# Designing a minibinder for a bacterial UPF0213 protein

The target is the bacterial UPF0213 protein encoded in the ldhD 5' region, or possibly one domain of it. The binding site spans helices, a strand and nearby loops.

Target sequence: MEAPSENGFYFYVLWCADQTLYTGYTVNLKQRVARHNSGQGAKYTRVPKRRPVQLLYYESFENQHDAMSAEYFFKKQSRKEKLKYLKNNGVIVTTFSH

Starting binder, 79 residues: QIPFPLNIPDPEYAEAAHDIGKDVALEYEDAREAERALRRRLRRYFRSRGVEDAERKAEEIAEAYREYLREEERRRREQ

Structure prediction before any mutation:
């Protein structure tokens, strides 16, 4: 999924190279994804085996509060629930059991 | 009802504060220690960016994250 380059209020989900999900909030999504991939992002994505990351999904909001709220509630879900949410929004990932 | 912990006054700094908040929640099992660490890292971050009133802003944001950090502590202990 292509990241918008405009400033805004974004909730977003990354697919990491180790098949894990990273959930975040940002005002510039394209720049933020680039920072994750350069190893200058959050501590979670600075682990080399988790890079490169792919932008899997995002939603834009009219304000900071709504975007952070969406990120907060998504983060609380189990992996199974997160994947179901993504599928319901047209996003399917291939995962390996075990 | 869980209040949203993320009402940060300065939108441009909210991204960095949120990243640091998630980092300390992962690194510290105790929510009080996590809050203290968050305050220290935010103060350092704001000072490095030349932000006026860095200490006050760091305190306000760390306090806003308090409930978030307590919730993460509870979740960890229940697993």
């Amino acid at each position: 999924m292509e990241a918008p380059s405009e400033n805004g209020f974004y909730f977003y989900v990354l697919w990491c190279a180790d098949q894990t999900l990273y959930t975040g909030y940002t005002v510039n999504l394209k720049q933020r994804v680039a920072r994750h991939n350069s190893g200058q992002g959050a501590k979670y994505t600075r682990v080399p085996k988790r890079r490169p990351v792919q932008l899997l999904y995002y939603e834009s909001f009219e304000n900071q509060h709504d975007a952070m709220s969406a990120e907060y509630f998504f983060k609380k879900q189990s992996r199974k629930e997160k994947l179901k949410y993504l599928k319901n929004n047209g996003v399917i990932v291939t995962t390996f059991s075990h | 009802q869980i209040p949203f912990p993320l009402n940060i006054p300065d939108p441009e700094y909210a991204e960095a504060a949120h990243d640091i908040g998630k980092d300390v929640a992962l690194e510290y099992e105790d929510a009080r220690e996590a809050e203290r660490a968050l305050r220290r890292r935010l103060r350092r971050y704001f000072r490095s960016r030349g932000v006026e009133d860095a200490e006050r802003k760091a305190e306000e944001i760390a306090e806003a994250y308090r409930e978030y950090l307590r919730e993460e502590e509870r979740r960890r202990r229940e697993q």

All structures and binding effects here are model predictions, and experiments might show otherwise. Each round alters the current lead, the best design so far.

## Round 1

Does Tyr68Ile, in binder helix 3, do anything to binding? Yes, it is predicted to weaken it, so the starting design stays. Tyr68 rests against target Tyr72 and hydrogen-bonds to target Lys75. Isoleucine has neither ring nor hydroxyl, which may explain why the variant finds no reliable pose.

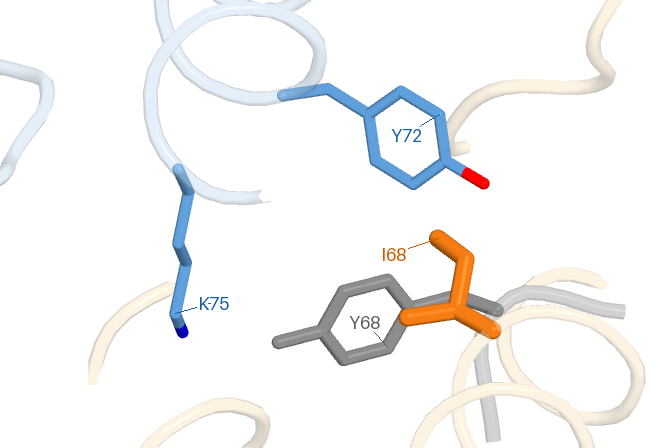
Tyr68Ile near target Tyr72 and Lys75, with the old side chain gray, the new one orange and target residues blue. Dashes in these pictures mark polar contacts in a single prediction; a bond that most other predictions lack is treated as absent in the text.

## Round 2

What does Lys22Glu, in helix 1, do to binding? Predicted binding stays about the same, and the swap is not kept. Lys22 hydrogen-bonds to target Tyr22 and the target Thr23 backbone, and forms a salt bridge with target Glu71. Reversing its charge looks costly, and the variant's placement is uncertain, so the contacts do not explain the tie.

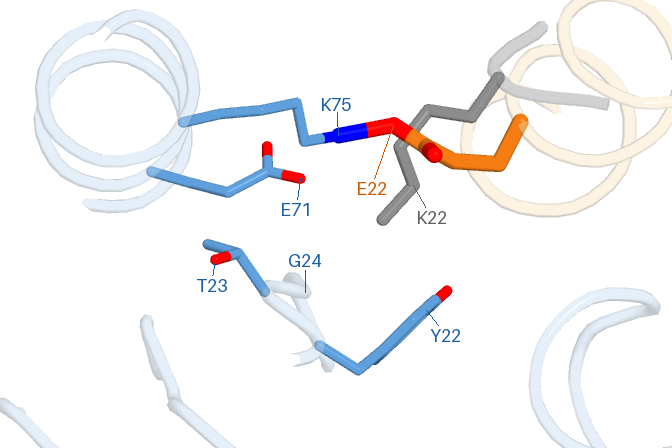
Lys22Glu near target Tyr22, Thr23 and Glu71.

## Round 3

Do Ile2Ser, in the opening loop, and His18Phe, in helix 1, help or hurt? Together they hurt predicted binding and are dropped. Ile2 touches target Tyr72, while His18 lies against target Met68 and Glu71, hydrogen-bonding to the latter. Serine offers less greasy surface and phenylalanine cannot make that bond, but with no dependable pose, neither swap can be singled out.

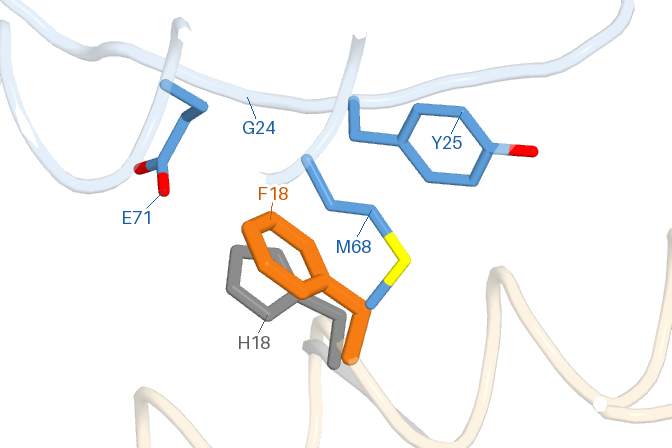
His18Phe near target Tyr25, Met68 and Glu71.

## Round 4

Would His18Phe with Leu26Tyr, both in helix 1, be a step backward? No, the pair is a predicted step forward and becomes the current lead. Phe18 gives up the hydrogen bond to target Glu71 but packs against target Tyr25 as well as Met68 and Glu71. Leu26 has no lasting contact, whereas Tyr26 lies against target Lys43 and Tyr44 and hydrogen-bonds to target Arg50.

The added packing plausibly outweighs the losses, which include binder Glu27's salt bridge to target Lys43 and binder Ala14's contact with target Gln64. This round cannot divide the credit between the swaps.

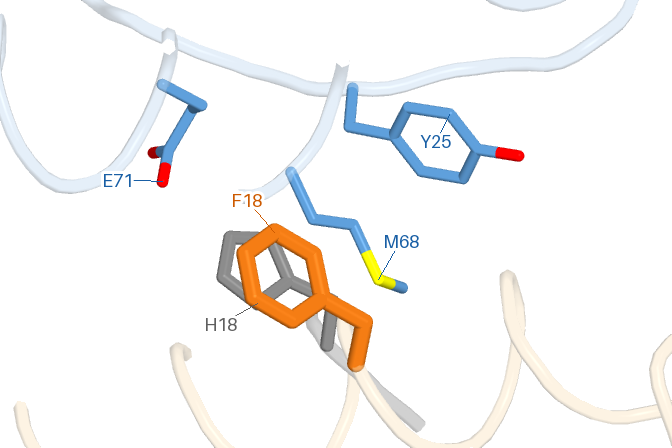
His18Phe beside target Tyr25, Met68 and Glu71.

## Round 5

Do Asp23Glu, in helix 1, and Glu71Pro, in helix 3, affect binding? Yes, they are predicted to weaken it, and neither is kept. Asp23 touches target Lys43 and hydrogen-bonds to its backbone, while binder Glu71 only grazes target Tyr72 and Lys76. No trustworthy pose emerges. A longer acid could misplace the hydrogen bond, or proline could disrupt the helix.

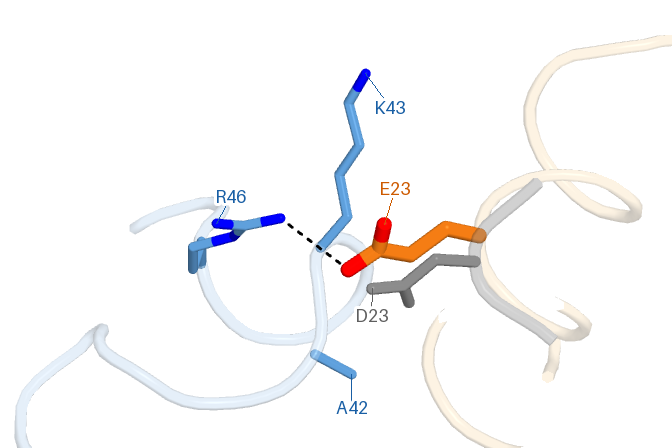
Asp23Glu near target Ala42, Lys43 and Arg46.

## Round 6

What do Leu6Ala, in the opening loop, and Ile61Val, in helix 3, do to binding? They enhance it in the model, and both carry forward. Leu6 packs against target His65 and Met68. Ala6 keeps only the His65 contact, but its backbone hydrogen-bonds to target Gln64, suggesting that a smaller side chain lets the loop settle better. Position 61 makes no steady target contact either way, though an indirect contribution remains possible.

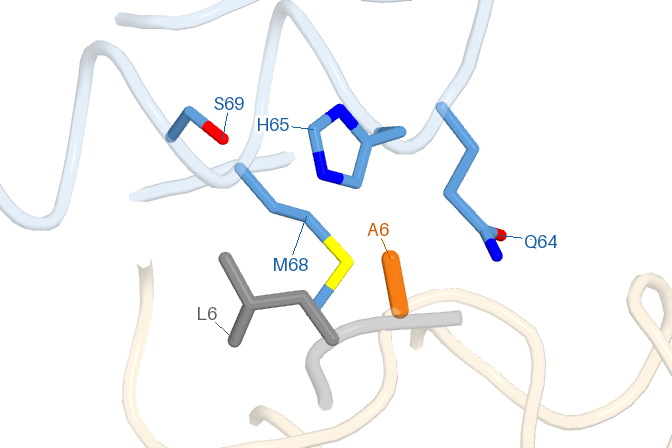
Leu6Ala near target Gln64, His65, Met68 and Ser69.

## Round 7

Does Gly21Arg, in helix 1, help or hurt? It hurts predicted binding badly and is discarded. Gly21 has no stable target contact, and the variant cannot be placed with confidence, so contacts give no explanation. Perhaps a long, charged side chain crowds a spot that glycine leaves open.

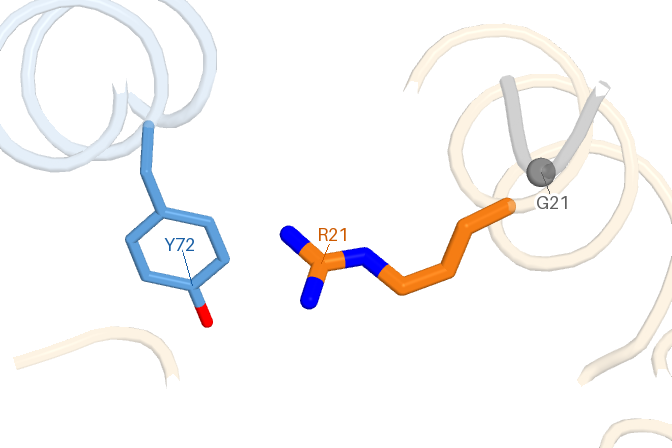
Gly21Arg near target Tyr72.

## Round 8

Would Ala6Tyr, in the opening loop, with Phe18Leu, in helix 1, be a step backward? Yes, predicted binding worsens greatly, so the current lead stands. Tyr6 loses alanine's contacts with target Gln64 and His65. Leu18 still meets target Tyr25 and Met68, but no longer Glu71.

Binder Ile2 and Pro3 also lose contacts with target Ser69 and Tyr72, respectively, although binder Glu27 regains its salt bridge. Bulk at position 6 may displace the loop, and leucine may cover less surface than phenylalanine, but their effects are not separated.

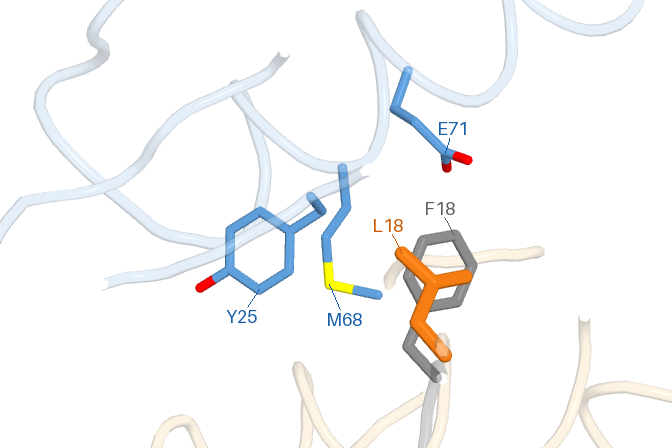
Phe18Leu near target Tyr25, Met68 and Glu71.

## Round 9

Do Tyr26Leu, in helix 1, and Arg75Tyr, in helix 3, change binding? Yes, they sharply weaken it in the prediction and are set aside. No reliable pose remains. Leucine lacks the ring that meets target Lys43 and Tyr44 and the hydroxyl that can bond to target Arg50. Replacing Arg75 removes a positive charge near target Lys75, which might seem helpful, but the pairing hides its individual effect.

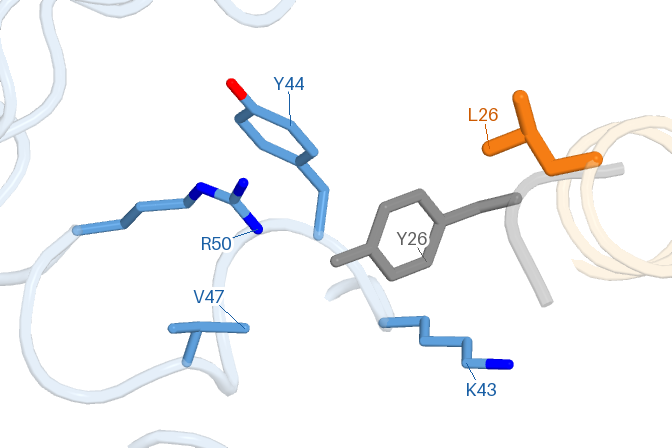
Tyr26Leu near target Lys43, Tyr44 and Arg50.

## Round 10

What does Phe18Lys, in helix 1, do to binding? It severely impairs modelled binding and is not kept. Phenylalanine sits against target Tyr25, Met68 and Glu71, whereas the lysine variant has no convincing placement. Although lysine could in principle pair with that glutamate, this patch appears to prefer a broad, uncharged ring.

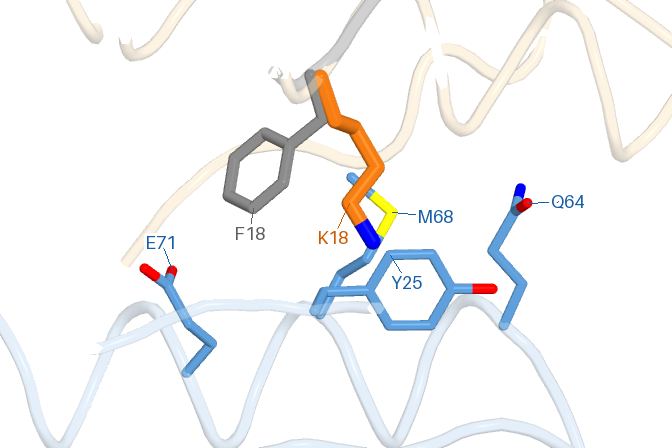
Phe18Lys laid onto the earlier design's pose, near target Tyr25, Met68 and Glu71.

## Round 11

Does Glu27Tyr, in helix 1, help or hurt? It is predicted to hurt a great deal, leaving the current lead in place. Glu27 lies against target Lys43, and with tyrosine the pose becomes uncertain. Even without a steady salt bridge, a flexible acid may suit that positive neighbor better than a bulky ring.

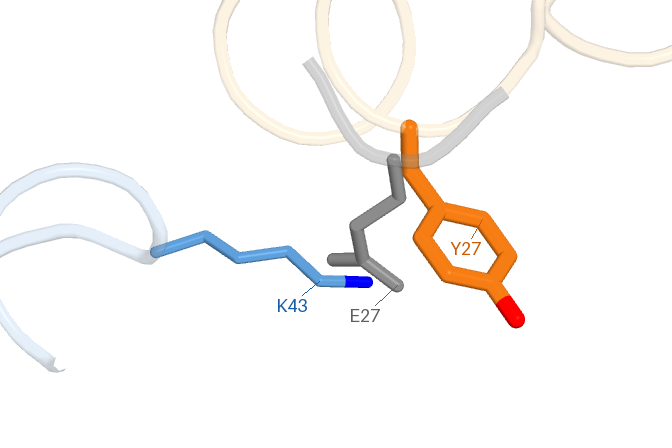
Glu27Tyr near target Lys43.

## Round 12

Would Tyr26Ala, in helix 1, be a step backward? Yes, a large one in the model, so tyrosine stays. A methyl group cannot reproduce tyrosine's packing against target Lys43 and Tyr44 or its hydrogen bond to target Arg50, and no secure pose is found. This lone swap shows that position 26 matters to the prediction, probably through those contacts.

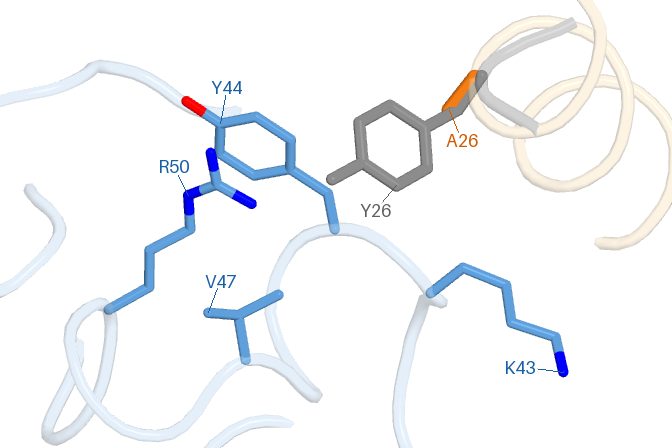
Tyr26Ala laid onto the earlier design's pose, near target Lys43, Tyr44 and Arg50.

## Round 13

Do Glu15Asp and Tyr26Gln, both in helix 1, do anything to binding? Yes, predicted binding becomes far weaker, and both are dropped. Glu15 packs against target Tyr25 and Thr26 and hydrogen-bonds to Thr26 and the target Val27 backbone. Aspartate may fall short of them. Glutamine can hydrogen-bond but lacks Tyr26's ring for packing against target Lys43 and Tyr44. The pose is unresolved, and either swap could be responsible.

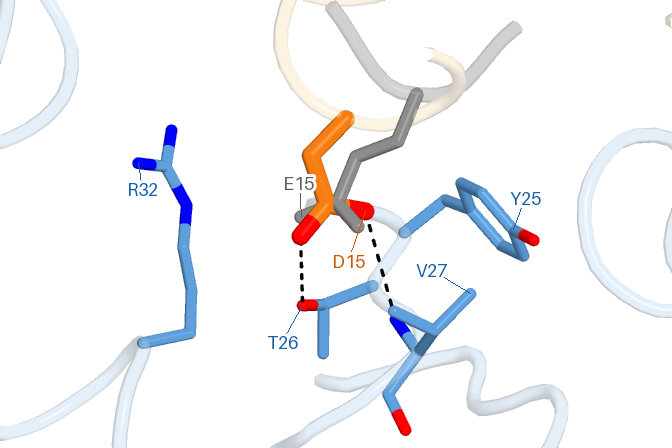
Glu15Asp near target Tyr25, Thr26, Val27 and Arg32.

## Round 14

What does Ile2Ser alone, in the opening loop, do to binding? It enhances predicted binding and joins the current lead. Ile2 touches target Ser69 and Tyr72, while serine keeps only Ser69. Elsewhere, binder Phe18 gains contact with target Gly24, and binder Lys22 trades its hydrogen bond to target Tyr22 for packing. Binder Glu15 leaves target Tyr25, and binder Arg41 no longer sits close to the like-charged target Lys43.

A small shift in seating may explain the gain. The same swap is part of the losing pair in round 3, so its value may depend on the surrounding sequence.

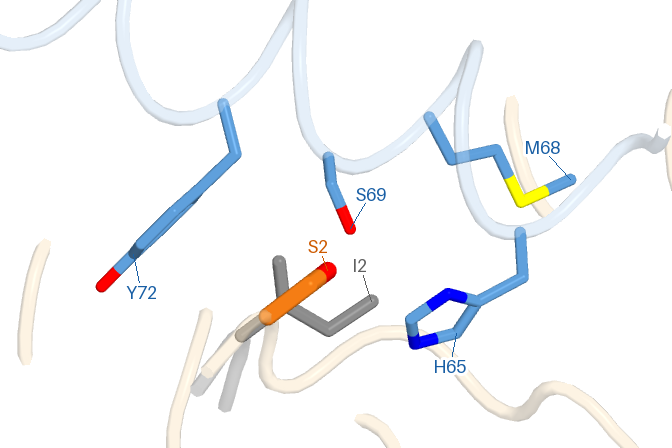
Ile2Ser near target His65, Met68, Ser69 and Tyr72.

## Round 15

Do Asp23Gln and Glu27Ala, both in helix 1, help or hurt? They hurt considerably in the model and are not adopted. Both acids touch target Lys43, and Asp23 hydrogen-bonds to its backbone. The variant has no dependable pose, plausibly because the negative charge beside that lysine is gone, though the separate costs are unknown.

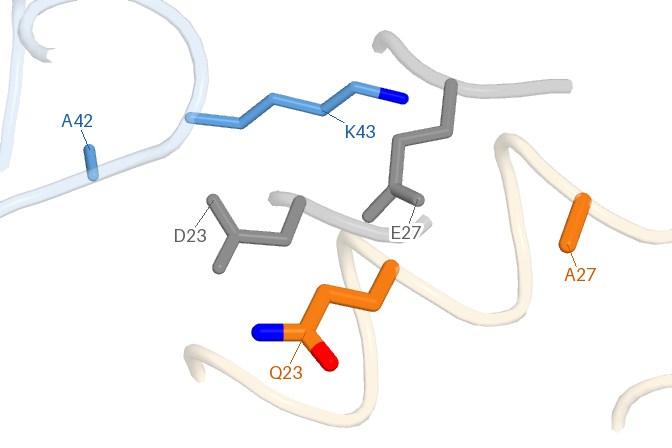
Asp23Gln and Glu27Ala near target Ala42 and Lys43.

## Round 16

Would Ala6Leu, in the opening loop, be a step backward? Yes, computed binding worsens greatly, so alanine remains. Ala6 touches target His65, whereas leucine meets target Met68 instead. This isolated swap agrees with rounds 6 and 8, suggesting that the loop sits best with a small residue here.

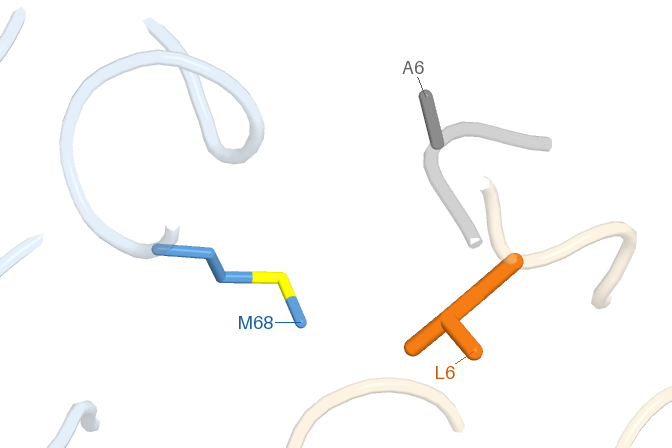
Ala6Leu near target Met68, with the old binder laid onto the new pose.

## Round 17

Does Tyr13Glu, in helix 1, do anything to binding? Yes, it is predicted to strengthen it, and the swap is kept. Neither residue makes steady contact with the target, and binder Tyr68 loses its hydrogen bond to target Lys75. The contacts do not account for the improvement.

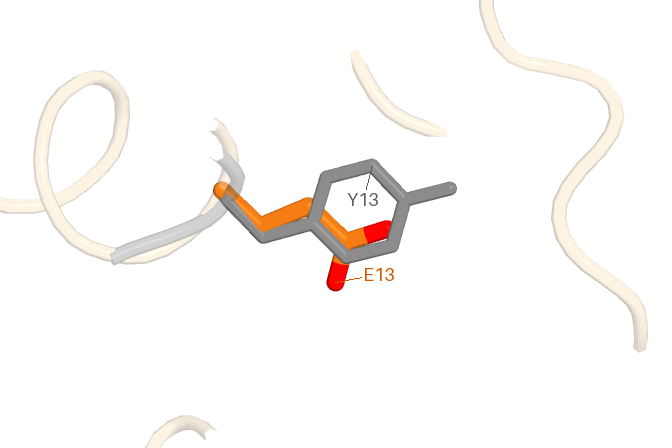
Tyr13Glu, with no target residue close enough to be drawn.

## What the predictions favor

The best design carries Ile2Ser, Leu6Ala, Tyr13Glu, His18Phe, Leu26Tyr and Ile61Val. Its predicted binding is far better than the starting design's, and its interface is modelled with confidence.

Final binder: QSPFPANIPDPEEAEAAFDIGKDVAYEYEDAREAERALRRRLRRYFRSRGVEDAERKAEEVAEAYREYLREEERRRREQ

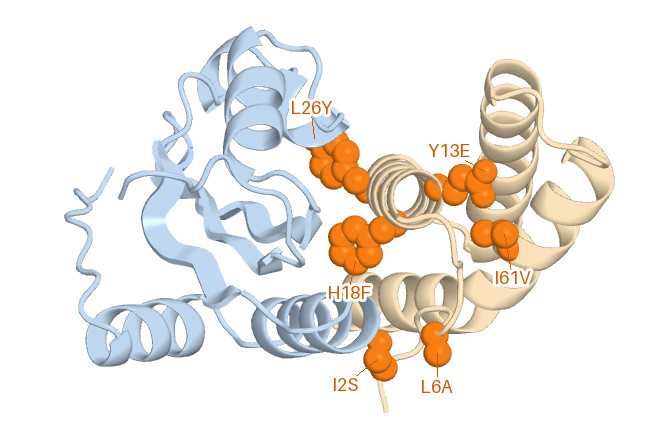
The final complex, with the target pale blue, the binder pale orange and side chains that differ from the start as orange spheres.

Binder helix 1 carries much of the interface. The predictions favor phenylalanine at 18, against target Gly24, Tyr25, Met68 and Glu71, and tyrosine at 26, reaching target Lys43, Tyr44 and Arg50. They favor keeping acids at 23 and 27 beside target Lys43, and glutamate at 15 by target Thr26, though only position 27 is tested alone. Binder Asp19 and Lys22 form salt bridges with target Arg32 and Glu71, respectively, but the former is untested and reversing the latter's charge is about neutral in round 2.

In the binder's opening loop, the predictions favor small residues at 2 and 6, with Pro3 and Phe4 packing against target Tyr72. Binder Tyr68 meets that same ring and fares better than isoleucine. Glutamate at 13 is preferred for reasons that remain unclear.

The modelled results argue against bulk at binder position 6, arginine at 21, lysine at 18, tyrosine at 27 and losing the ring at 26.